Nanobody variants against a bacterial alginate lyase

Target, a bacterial alginate lyase (possibly one domain of it): MTLMLEMRSSCESCQCSLAADAEAYICSYECTFCVDCCTIHASRCPNCQGELVKRPRRQEASNESG

Starting nanobody, numbered sequentially along the chain: QVQLQESGGGLVQAGGSLRLSCAASGSIESMLEMGWYRQAPGKLRELVAAIYSSGYINYADSVKGRFTISRDNAKNTVYLQMNSLKAEDTAVYYCNAYEKILRELVQYWGQGTQVTVSS

Predicted structure:
Amino acid sequence: MTLMLEMRSSCESCQCSLAADAEAYICSYECTFCVDCCTIHASRCPNCQGELVKRPRRQEASNESG
Amino acid sequence: QVQLQESGGGLVQAGGSLRLSCAASGSIESMLEMGWYRQAPGKLRELVAAIYSSGYINYADSVKGRFTISRDNAKNTVYLQMNSLKAEDTAVYYCNAYEKILRELVQYWGQGTQVTVSS
């Protein structure tokens, strides 16, 4: 169990790159989606059926964006 | 503008199978997502299955293990194989696609094909 938010680097659905400071959406289990895929999923996670909410952006400058 | 046309619907007995096809008027390689929705009389339209350009697939819980979505880019066609059909699968099935054009998400719908499952 991690004690901090996992900043996944790609959208689970379309595989587009998501930098830690990019707009992304997550469920309570941290499945991660871009804006477009969040729209397609109607703001619900396809894995847990829970809500998708905007992921807080992280200030760390990393090369995890694609 | 892309047009989507469904085929393969019809009447089938419970426990039977049908395969739906959705032919696109243009290339489907640029589609972010293609899939199937269904709507029964008096009910809201619901997602059945979707396949993404990445290969990611999303199924509604009610059809998992019974339905399979696939795509054939060379034929610009998406398929829905429906097995172990139940009366509750009776609905109009619509093909759907999302394409990203100039940073906008554009949605396309087919006209629908009726699937009727008799018990």
């Amino acid at each position: 169990m991690t004690l901090m938010l996992e900043m996944r680097s790609s959208c689970e659905s379309c595989q587009c790159s998501l930098a830690a400071d990019a707009e992304a959406y997550i469920c309570s289990y941290e499945c991660t989606f871009c804006v477009d895929c969040c729209t397609i999923h109607a703001s619900r996670c396809p894995n847990c059926q829970g809500e998708l909410v905007k992921r807080p952006r992280r200030q760390e400058a990393s090369n995890e964006s694609g | 503008q892309v047009q989507l046309q469904e085929s393969g619907g019809g009447l089938v007995q419970a426990g039977g199978s049908l395969r739906l096809s959705c032919a696109a008027s243009g290339s489907i390689e640029s589609m972010l997502e293609m899939g199937w929705y269904r709507q029964a009389p008096g009910k809201l339209r619901e997602l059945v299955a979707a396949i993404y350009s990445s290969g990611y697939i999303n199924y509604a819980d009610s059809v998992k293990g019974r339905f399979t979505i696939s795509r054939d880019n060379a034929k610009n066609t998406v398929y829905l194989q429906m097995n172990s059909l139940k009366a509750e699968d009776t609905a109009v099935y619509y093909c759907n696609a999302y394409e990203k054009i100039l940073r906008e998400l554009v949605q396309y719908w087919g006209q629908g094909t009726q699937v009727t499952v008799s018990s």

All structures and binding effects described here are computed predictions, not measurements.

1. The starting nanobody serves as the reference, the best design so far. Its Lys100, in CDR3, forms a salt bridge with the target's Asp36. If the Lys100Arg variant were made, would it lose grip on the target? Prediction: No, its grip would stay about the same, so the reference stands. Arginine makes the same salt bridge, one positive side chain apparently standing in for another.

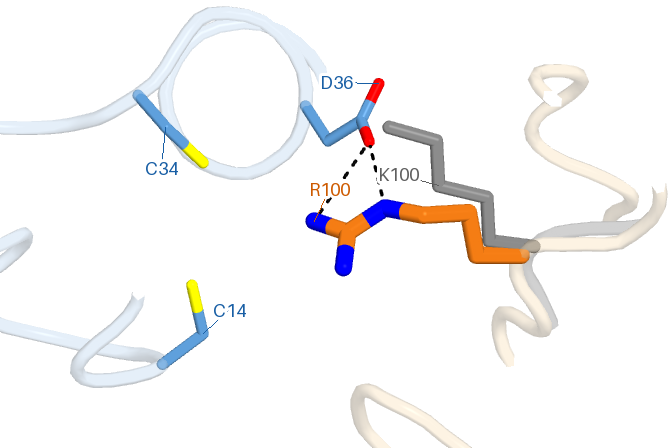
Lys100Arg near the target's Cys14, Cys34 and Asp36, with the old side chain gray, the new one orange and target residues blue. These views use one predicted model apiece and draw its polar contacts as dashes; the discussion ignores those that don't recur across predictions.

2. The binder's Tyr52, in CDR2, lies against the target's Ser13, Cys37, Ile40 and His41, and hydrogen-bonds to His41. Does the Tyr52Asn variant hold on more tightly? Prediction: Seemingly not; its grip loosens greatly. No reliable bound structure emerges. Asparagine can form hydrogen bonds, but is probably too small to replace a ring spanning the target's loop and helix.

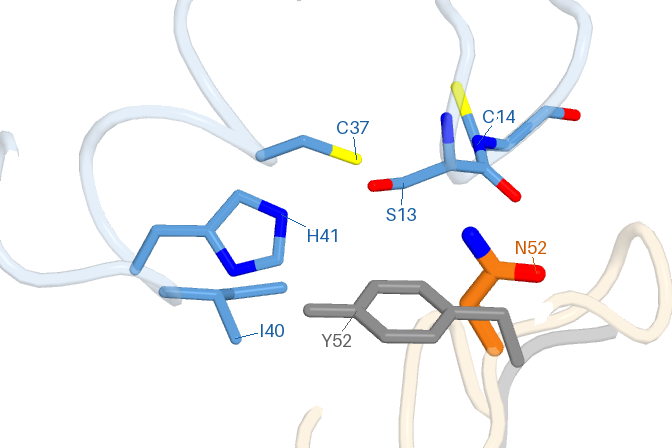
Tyr52Asn overlaid on the reference pose, with the target's Ser13, Cys14, Cys37, Ile40 and His41.

3. Leu105, in the binder's CDR3, rests on Asp36 and Thr39 of the target's helix. What is the call on Leu105Trp: keep, cut, or indifferent? Prediction: Cut; binding worsens sharply. The variant's placement is uncertain. A broad, rigid indole may fit poorly where the branched leucine sits.

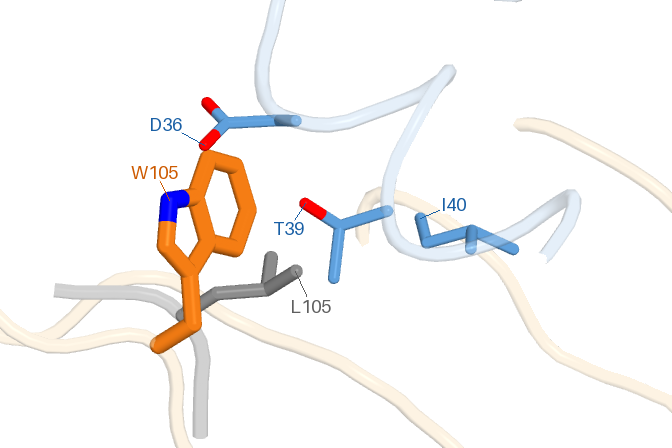
Leu105Trp overlaid on the reference pose, with the target's Asp36, Thr39 and Ile40.

4. The binder's Glu33, in CDR1, touches the target's Ile40. If the Glu33Leu variant were made, would it lose grip? Prediction: Yes, its grip would loosen. A nonpolar side chain seems a natural partner for isoleucine, yet no dependable binding mode is found. Leucine's shape may be the obstacle.

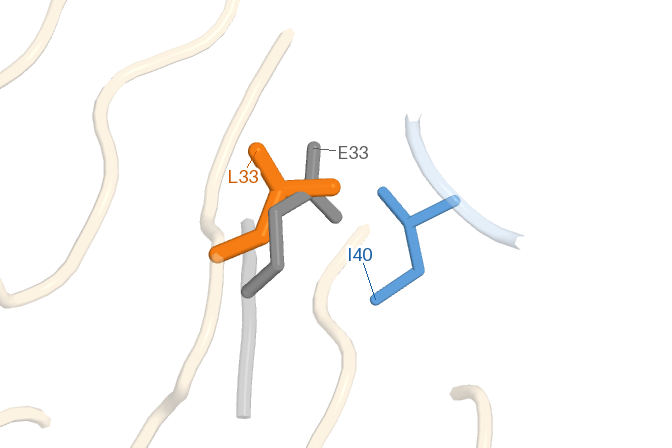
Glu33Leu beside the target's Ile40.

5. Leu32, in the binder's CDR1, contacts the target's Cys14 and Ile40. Does the Leu32Glu variant hold on more tightly? Prediction: Seemingly not; its grip is much looser. The modelled complex is too uncertain to show new contacts. Glutamate likely pays a price for giving up water against these nonpolar neighbors.

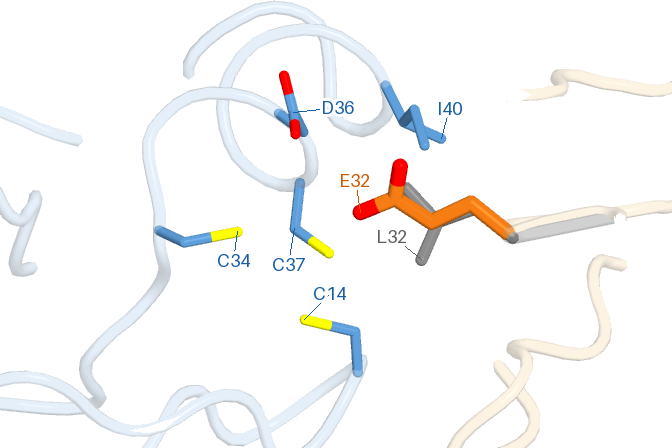
Leu32Glu overlaid on the reference pose, with the target's Cys14, Cys34, Asp36, Cys37 and Ile40.

6. The binder's Lys100 pairs with the target's Asp36. Should Lys100Tyr be kept, cut, or treated with indifference? Prediction: Cut; binding is far weaker. The variant finds no clear position on the target. Tyrosine lacks the positive charge that lysine and arginine share, so the lost salt bridge is the likely cause.

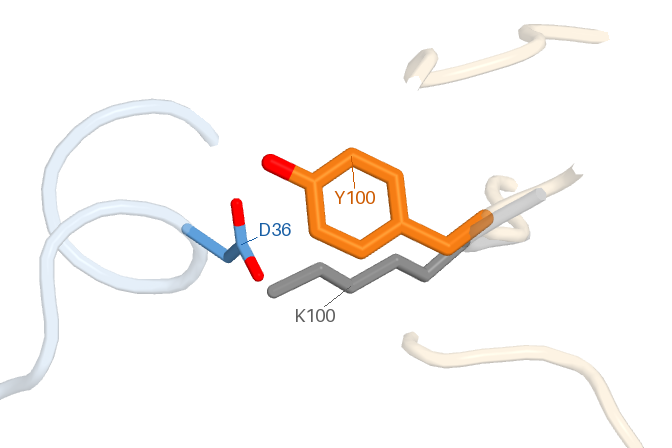
Lys100Tyr overlaid on the reference pose, with the target's Asp36.

7. The binder's Leu32 sits against the target's Cys14 and Ile40. If the Leu32Gln variant were made, would it lose grip? Prediction: Yes, its grip would loosen greatly. Its bound arrangement is unresolved. Neutral glutamine fares poorly just as glutamate does, suggesting that the trouble goes beyond charge to the loss of leucine's nonpolar fit.

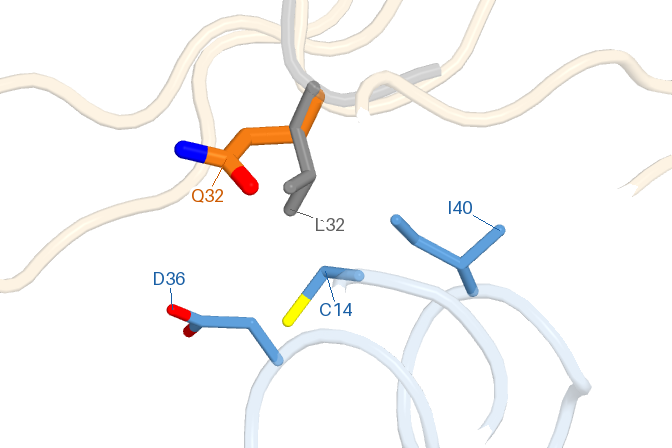
Leu32Gln overlaid on the reference pose, with the target's Cys14, Asp36 and Ile40.

8. Tyr98, in the binder's CDR3, leans on the target's Ile40. Does the Tyr98Gln variant hold on more tightly? Prediction: Seemingly not; its grip weakens severely. No trustworthy complex results. A flexible amide probably cannot cover isoleucine as the flat face of an aromatic ring does.

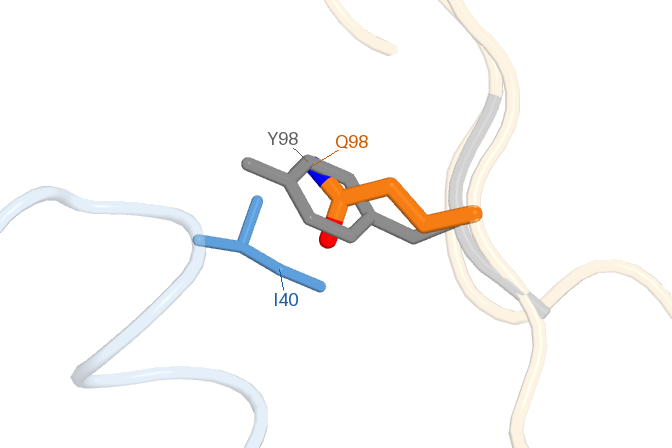
Tyr98Gln overlaid on the reference pose, with the target's Ile40.

9. The binder's Ser54, in CDR2, hydrogen-bonds to the backbone of the target's Ser13 and touches Cys14 and Gln15. What is the call on Ser54Thr: keep, cut, or indifferent? Prediction: Cut; binding worsens. The pose is too doubtful to tell whether the hydrogen bond survives. Threonine retains a hydroxyl, but its extra methyl may crowd the target's loop or turn that hydroxyl away.

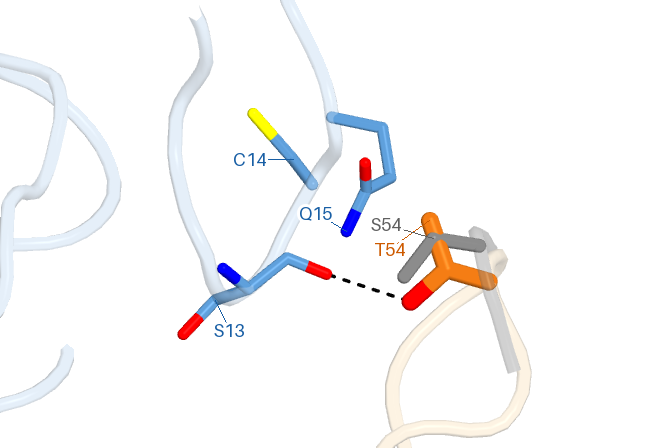
Ser54Thr beside the target's Ser13, Cys14 and Gln15.

10. The ring of the binder's Tyr98 meets the target's Ile40. If the Tyr98Glu variant were made, would it lose grip? Prediction: Yes, by a wide margin. Where it would sit is unclear. Both glutamate and glutamine put a polar group in place of the ring, which points to the lost aromatic packing as the shared cause.

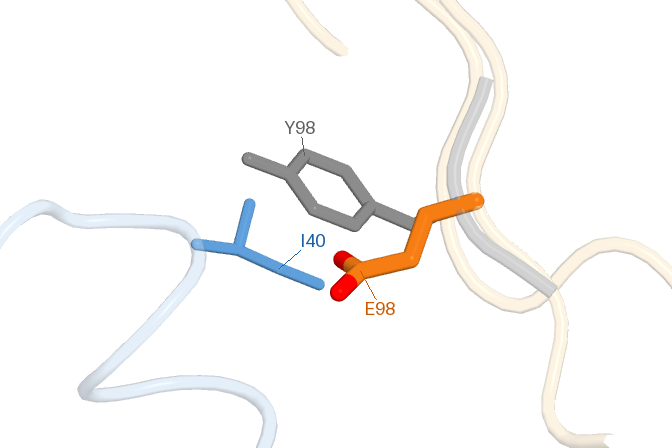
Tyr98Glu overlaid on the reference pose, with the target's Ile40.

11. Ser53, in the binder's CDR2, makes no consistent contact with the target. Does the Ser53Arg variant hold on more tightly? Prediction: Seemingly not; its grip loosens. No well-defined complex appears, and the contacts do not explain the decline. A long, charged side chain might disturb its binder neighbors Tyr52 and Ser54.

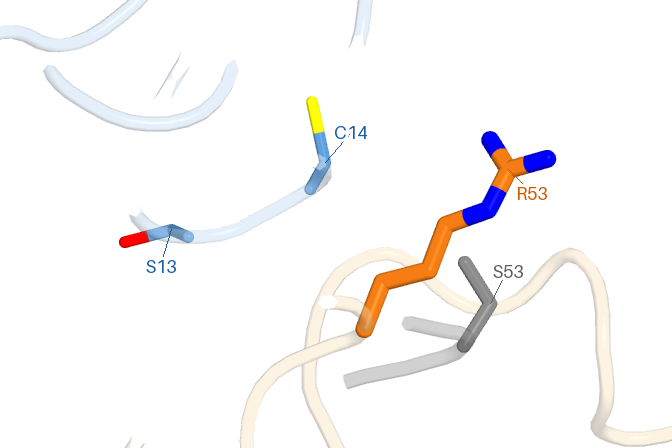
Ser53Arg near the target's Ser13 and Cys14.

12. The binder's Leu105 lies along the target's Asp36 and Thr39. Should Leu105Phe be kept, cut, or treated with indifference? Prediction: Cut; binding falls steeply. The variant cannot be placed with confidence. Phenylalanine is nonpolar and smaller than tryptophan, yet also does badly, so this spot seems to depend on shape as well as greasiness.

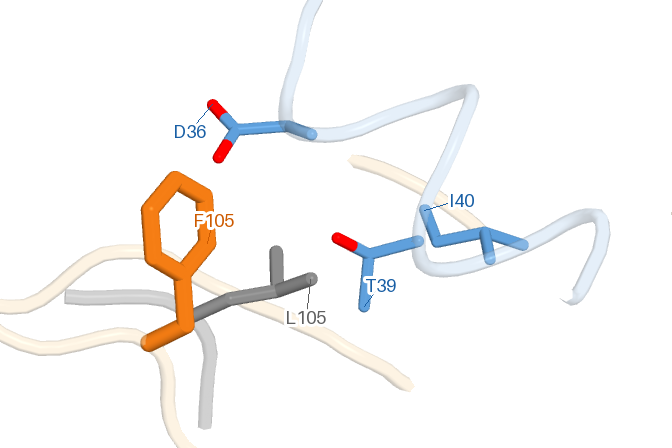
Leu105Phe overlaid on the reference pose, with the target's Asp36, Thr39 and Ile40.

13. Tyr56, in the binder's CDR2, covers Glu12 and Ser13 in the target's loop. If the Tyr56Glu variant were made, would it lose grip? Prediction: Yes, its grip would be far looser. Its contacts cannot be read reliably. The swap removes a broad packing surface and may also bring a negative charge close enough to repel the target's Glu12.

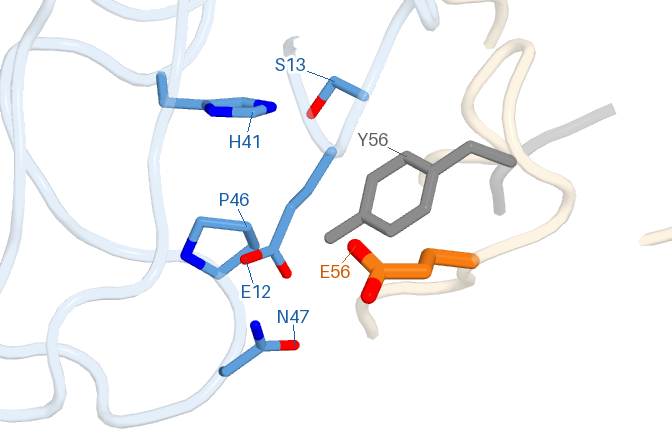
Tyr56Glu near the target's Glu12, Ser13, His41, Pro46 and Asn47.

14. The binder's Glu33 sits against the target's Ile40. Does the Glu33Val variant hold on more tightly? Prediction: Seemingly yes, and it becomes the reference. Valine keeps the contact with Ile40, although the binder's Tyr52 loses its hydrogen bond to the target's His41. Removing the charge cannot be the whole explanation, since leucine does that too. Valine's shorter side chain, branched close to the backbone, probably fits the space better.

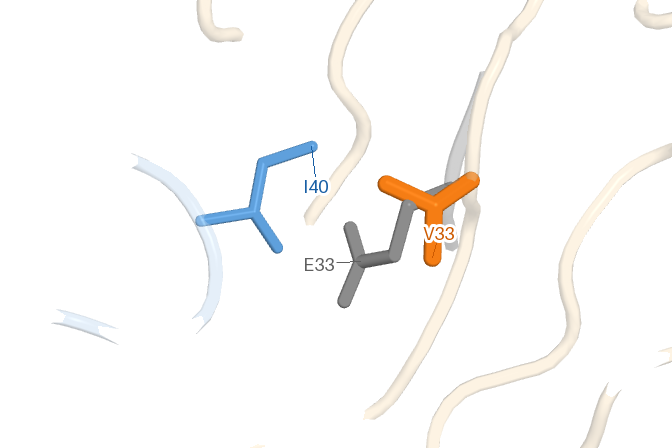
Glu33Val beside the target's Ile40.

15. In the reference, now carrying Val33, the binder's Leu32 touches the target's Cys14 and Ile40. What is the call on Leu32Tyr: keep, cut, or indifferent? Prediction: Cut; binding worsens greatly. No convincing bound pose is found. Tyrosine is bulkier than leucine and has a polar tip; together with glutamate and glutamine, it suggests a site suited to a medium-sized aliphatic side chain.

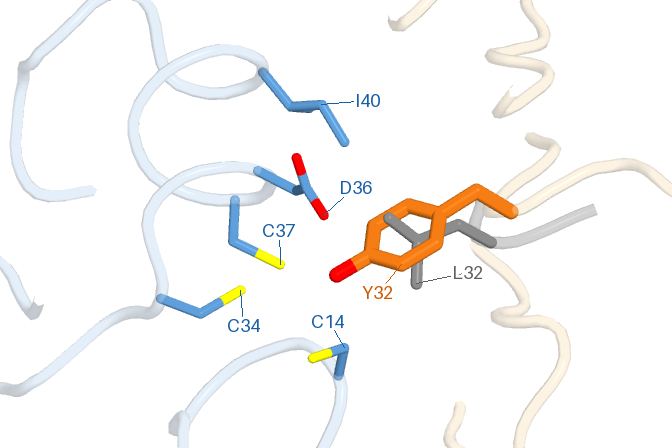
Leu32Tyr near the target's Cys14, Cys34, Asp36, Cys37 and Ile40.

16. The binder's Lys100 still forms its salt bridge with the target's Asp36. If the Lys100Arg variant were made with Val33 in place, would it lose grip? Prediction: No, its grip would tighten, and the reference now carries both swaps. Arginine keeps the same partner and salt bridge, so the contacts do not explain why a previously neutral swap now helps. Val33 may subtly change how the binder sits, to the benefit of arginine's broad charged group.

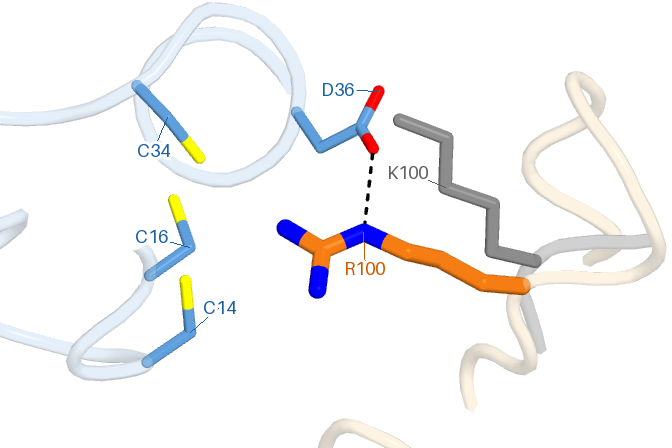
Lys100Arg near the target's Cys14, Cys16, Cys34 and Asp36.

17. In the current reference, the binder's Tyr52 touches the target's Ser13 and His41. Does the Tyr52Trp variant hold on more tightly? Prediction: Seemingly yes, and Trp52 joins Val33 and Arg100 in the reference. Tryptophan retains those contacts and also reaches the target's Cys14, Cys37 and Ile40. Its larger ring probably fills the space between loop and helix more completely, consistent with the poor showing of the small asparagine.

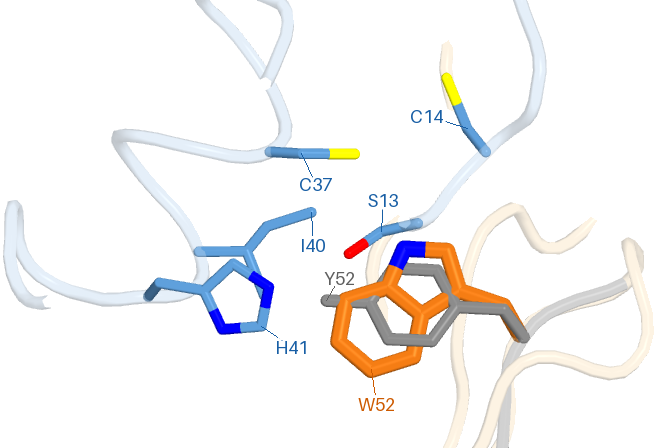
Tyr52Trp beside the target's Ser13, Cys14, Cys37, Ile40 and His41.

18. The binder's Leu105 now contacts the target's Asp36, Thr39 and Ile40. Should Leu105Met be kept, cut, or treated with indifference? Prediction: Cut; binding is much poorer. The variant has no dependable placement. Methionine is close to leucine in size, but unbranched and more flexible. Since both aromatic replacements also do badly, leucine's particular branched shape appears to matter.

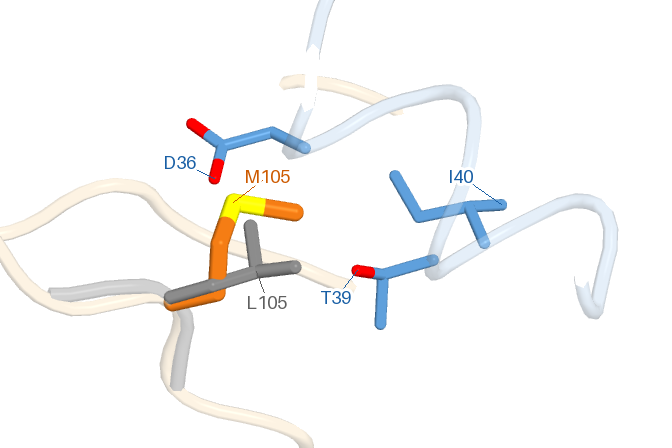
Leu105Met overlaid on the reference pose, with the target's Asp36, Thr39 and Ile40.

The best design overall is Glu33Val + Tyr52Trp + Lys100Arg. It is predicted to bind far better than the starting nanobody, with moderate confidence in the modelled interface.

Final nanobody: QVQLQESGGGLVQAGGSLRLSCAASGSIESMLVMGWYRQAPGKLRELVAAIWSSGYINYADSVKGRFTISRDNAKNTVYLQMNSLKAEDTAVYYCNAYERILRELVQYWGQGTQVTVSS

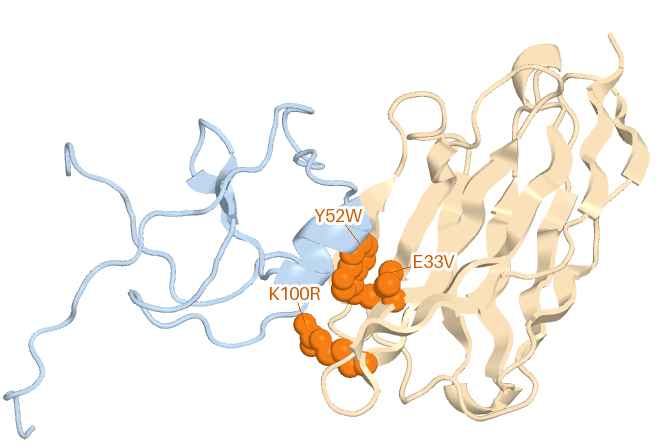
The whole final complex, with the target pale blue, the binder pale orange and the side chains that differ from the start as orange spheres.

The predictions favor a binder that surrounds Ile40 on the target's helix with closely fitted nonpolar surfaces, supplied here by Leu32, Val33, Trp52, Tyr98 and Leu105. They favor leucine at binder positions 32 and 105, compact valine at 33, and aromatic rings at 52 and 98, with tryptophan at 52 reaching across to the target's loop. The target's Asp36 calls for a positive partner at binder position 100, preferably arginine once Val33 is present. Along the target's loop from Glu12 to Gln15, the favored binder residues are a small serine at 54, hydrogen-bonded to the backbone, and tyrosine at 56.

The predictions argue against polar replacements for the binder's Leu32 and Tyr98, a small side chain at 52, an acid at 56, a neutral ring at 100, rings at 32 or 105, and arginine at 53. Even modest departures, such as threonine at 54, methionine at 105 or leucine rather than valine at 33, are expected to weaken binding, so side-chain shape deserves as much attention as chemical class.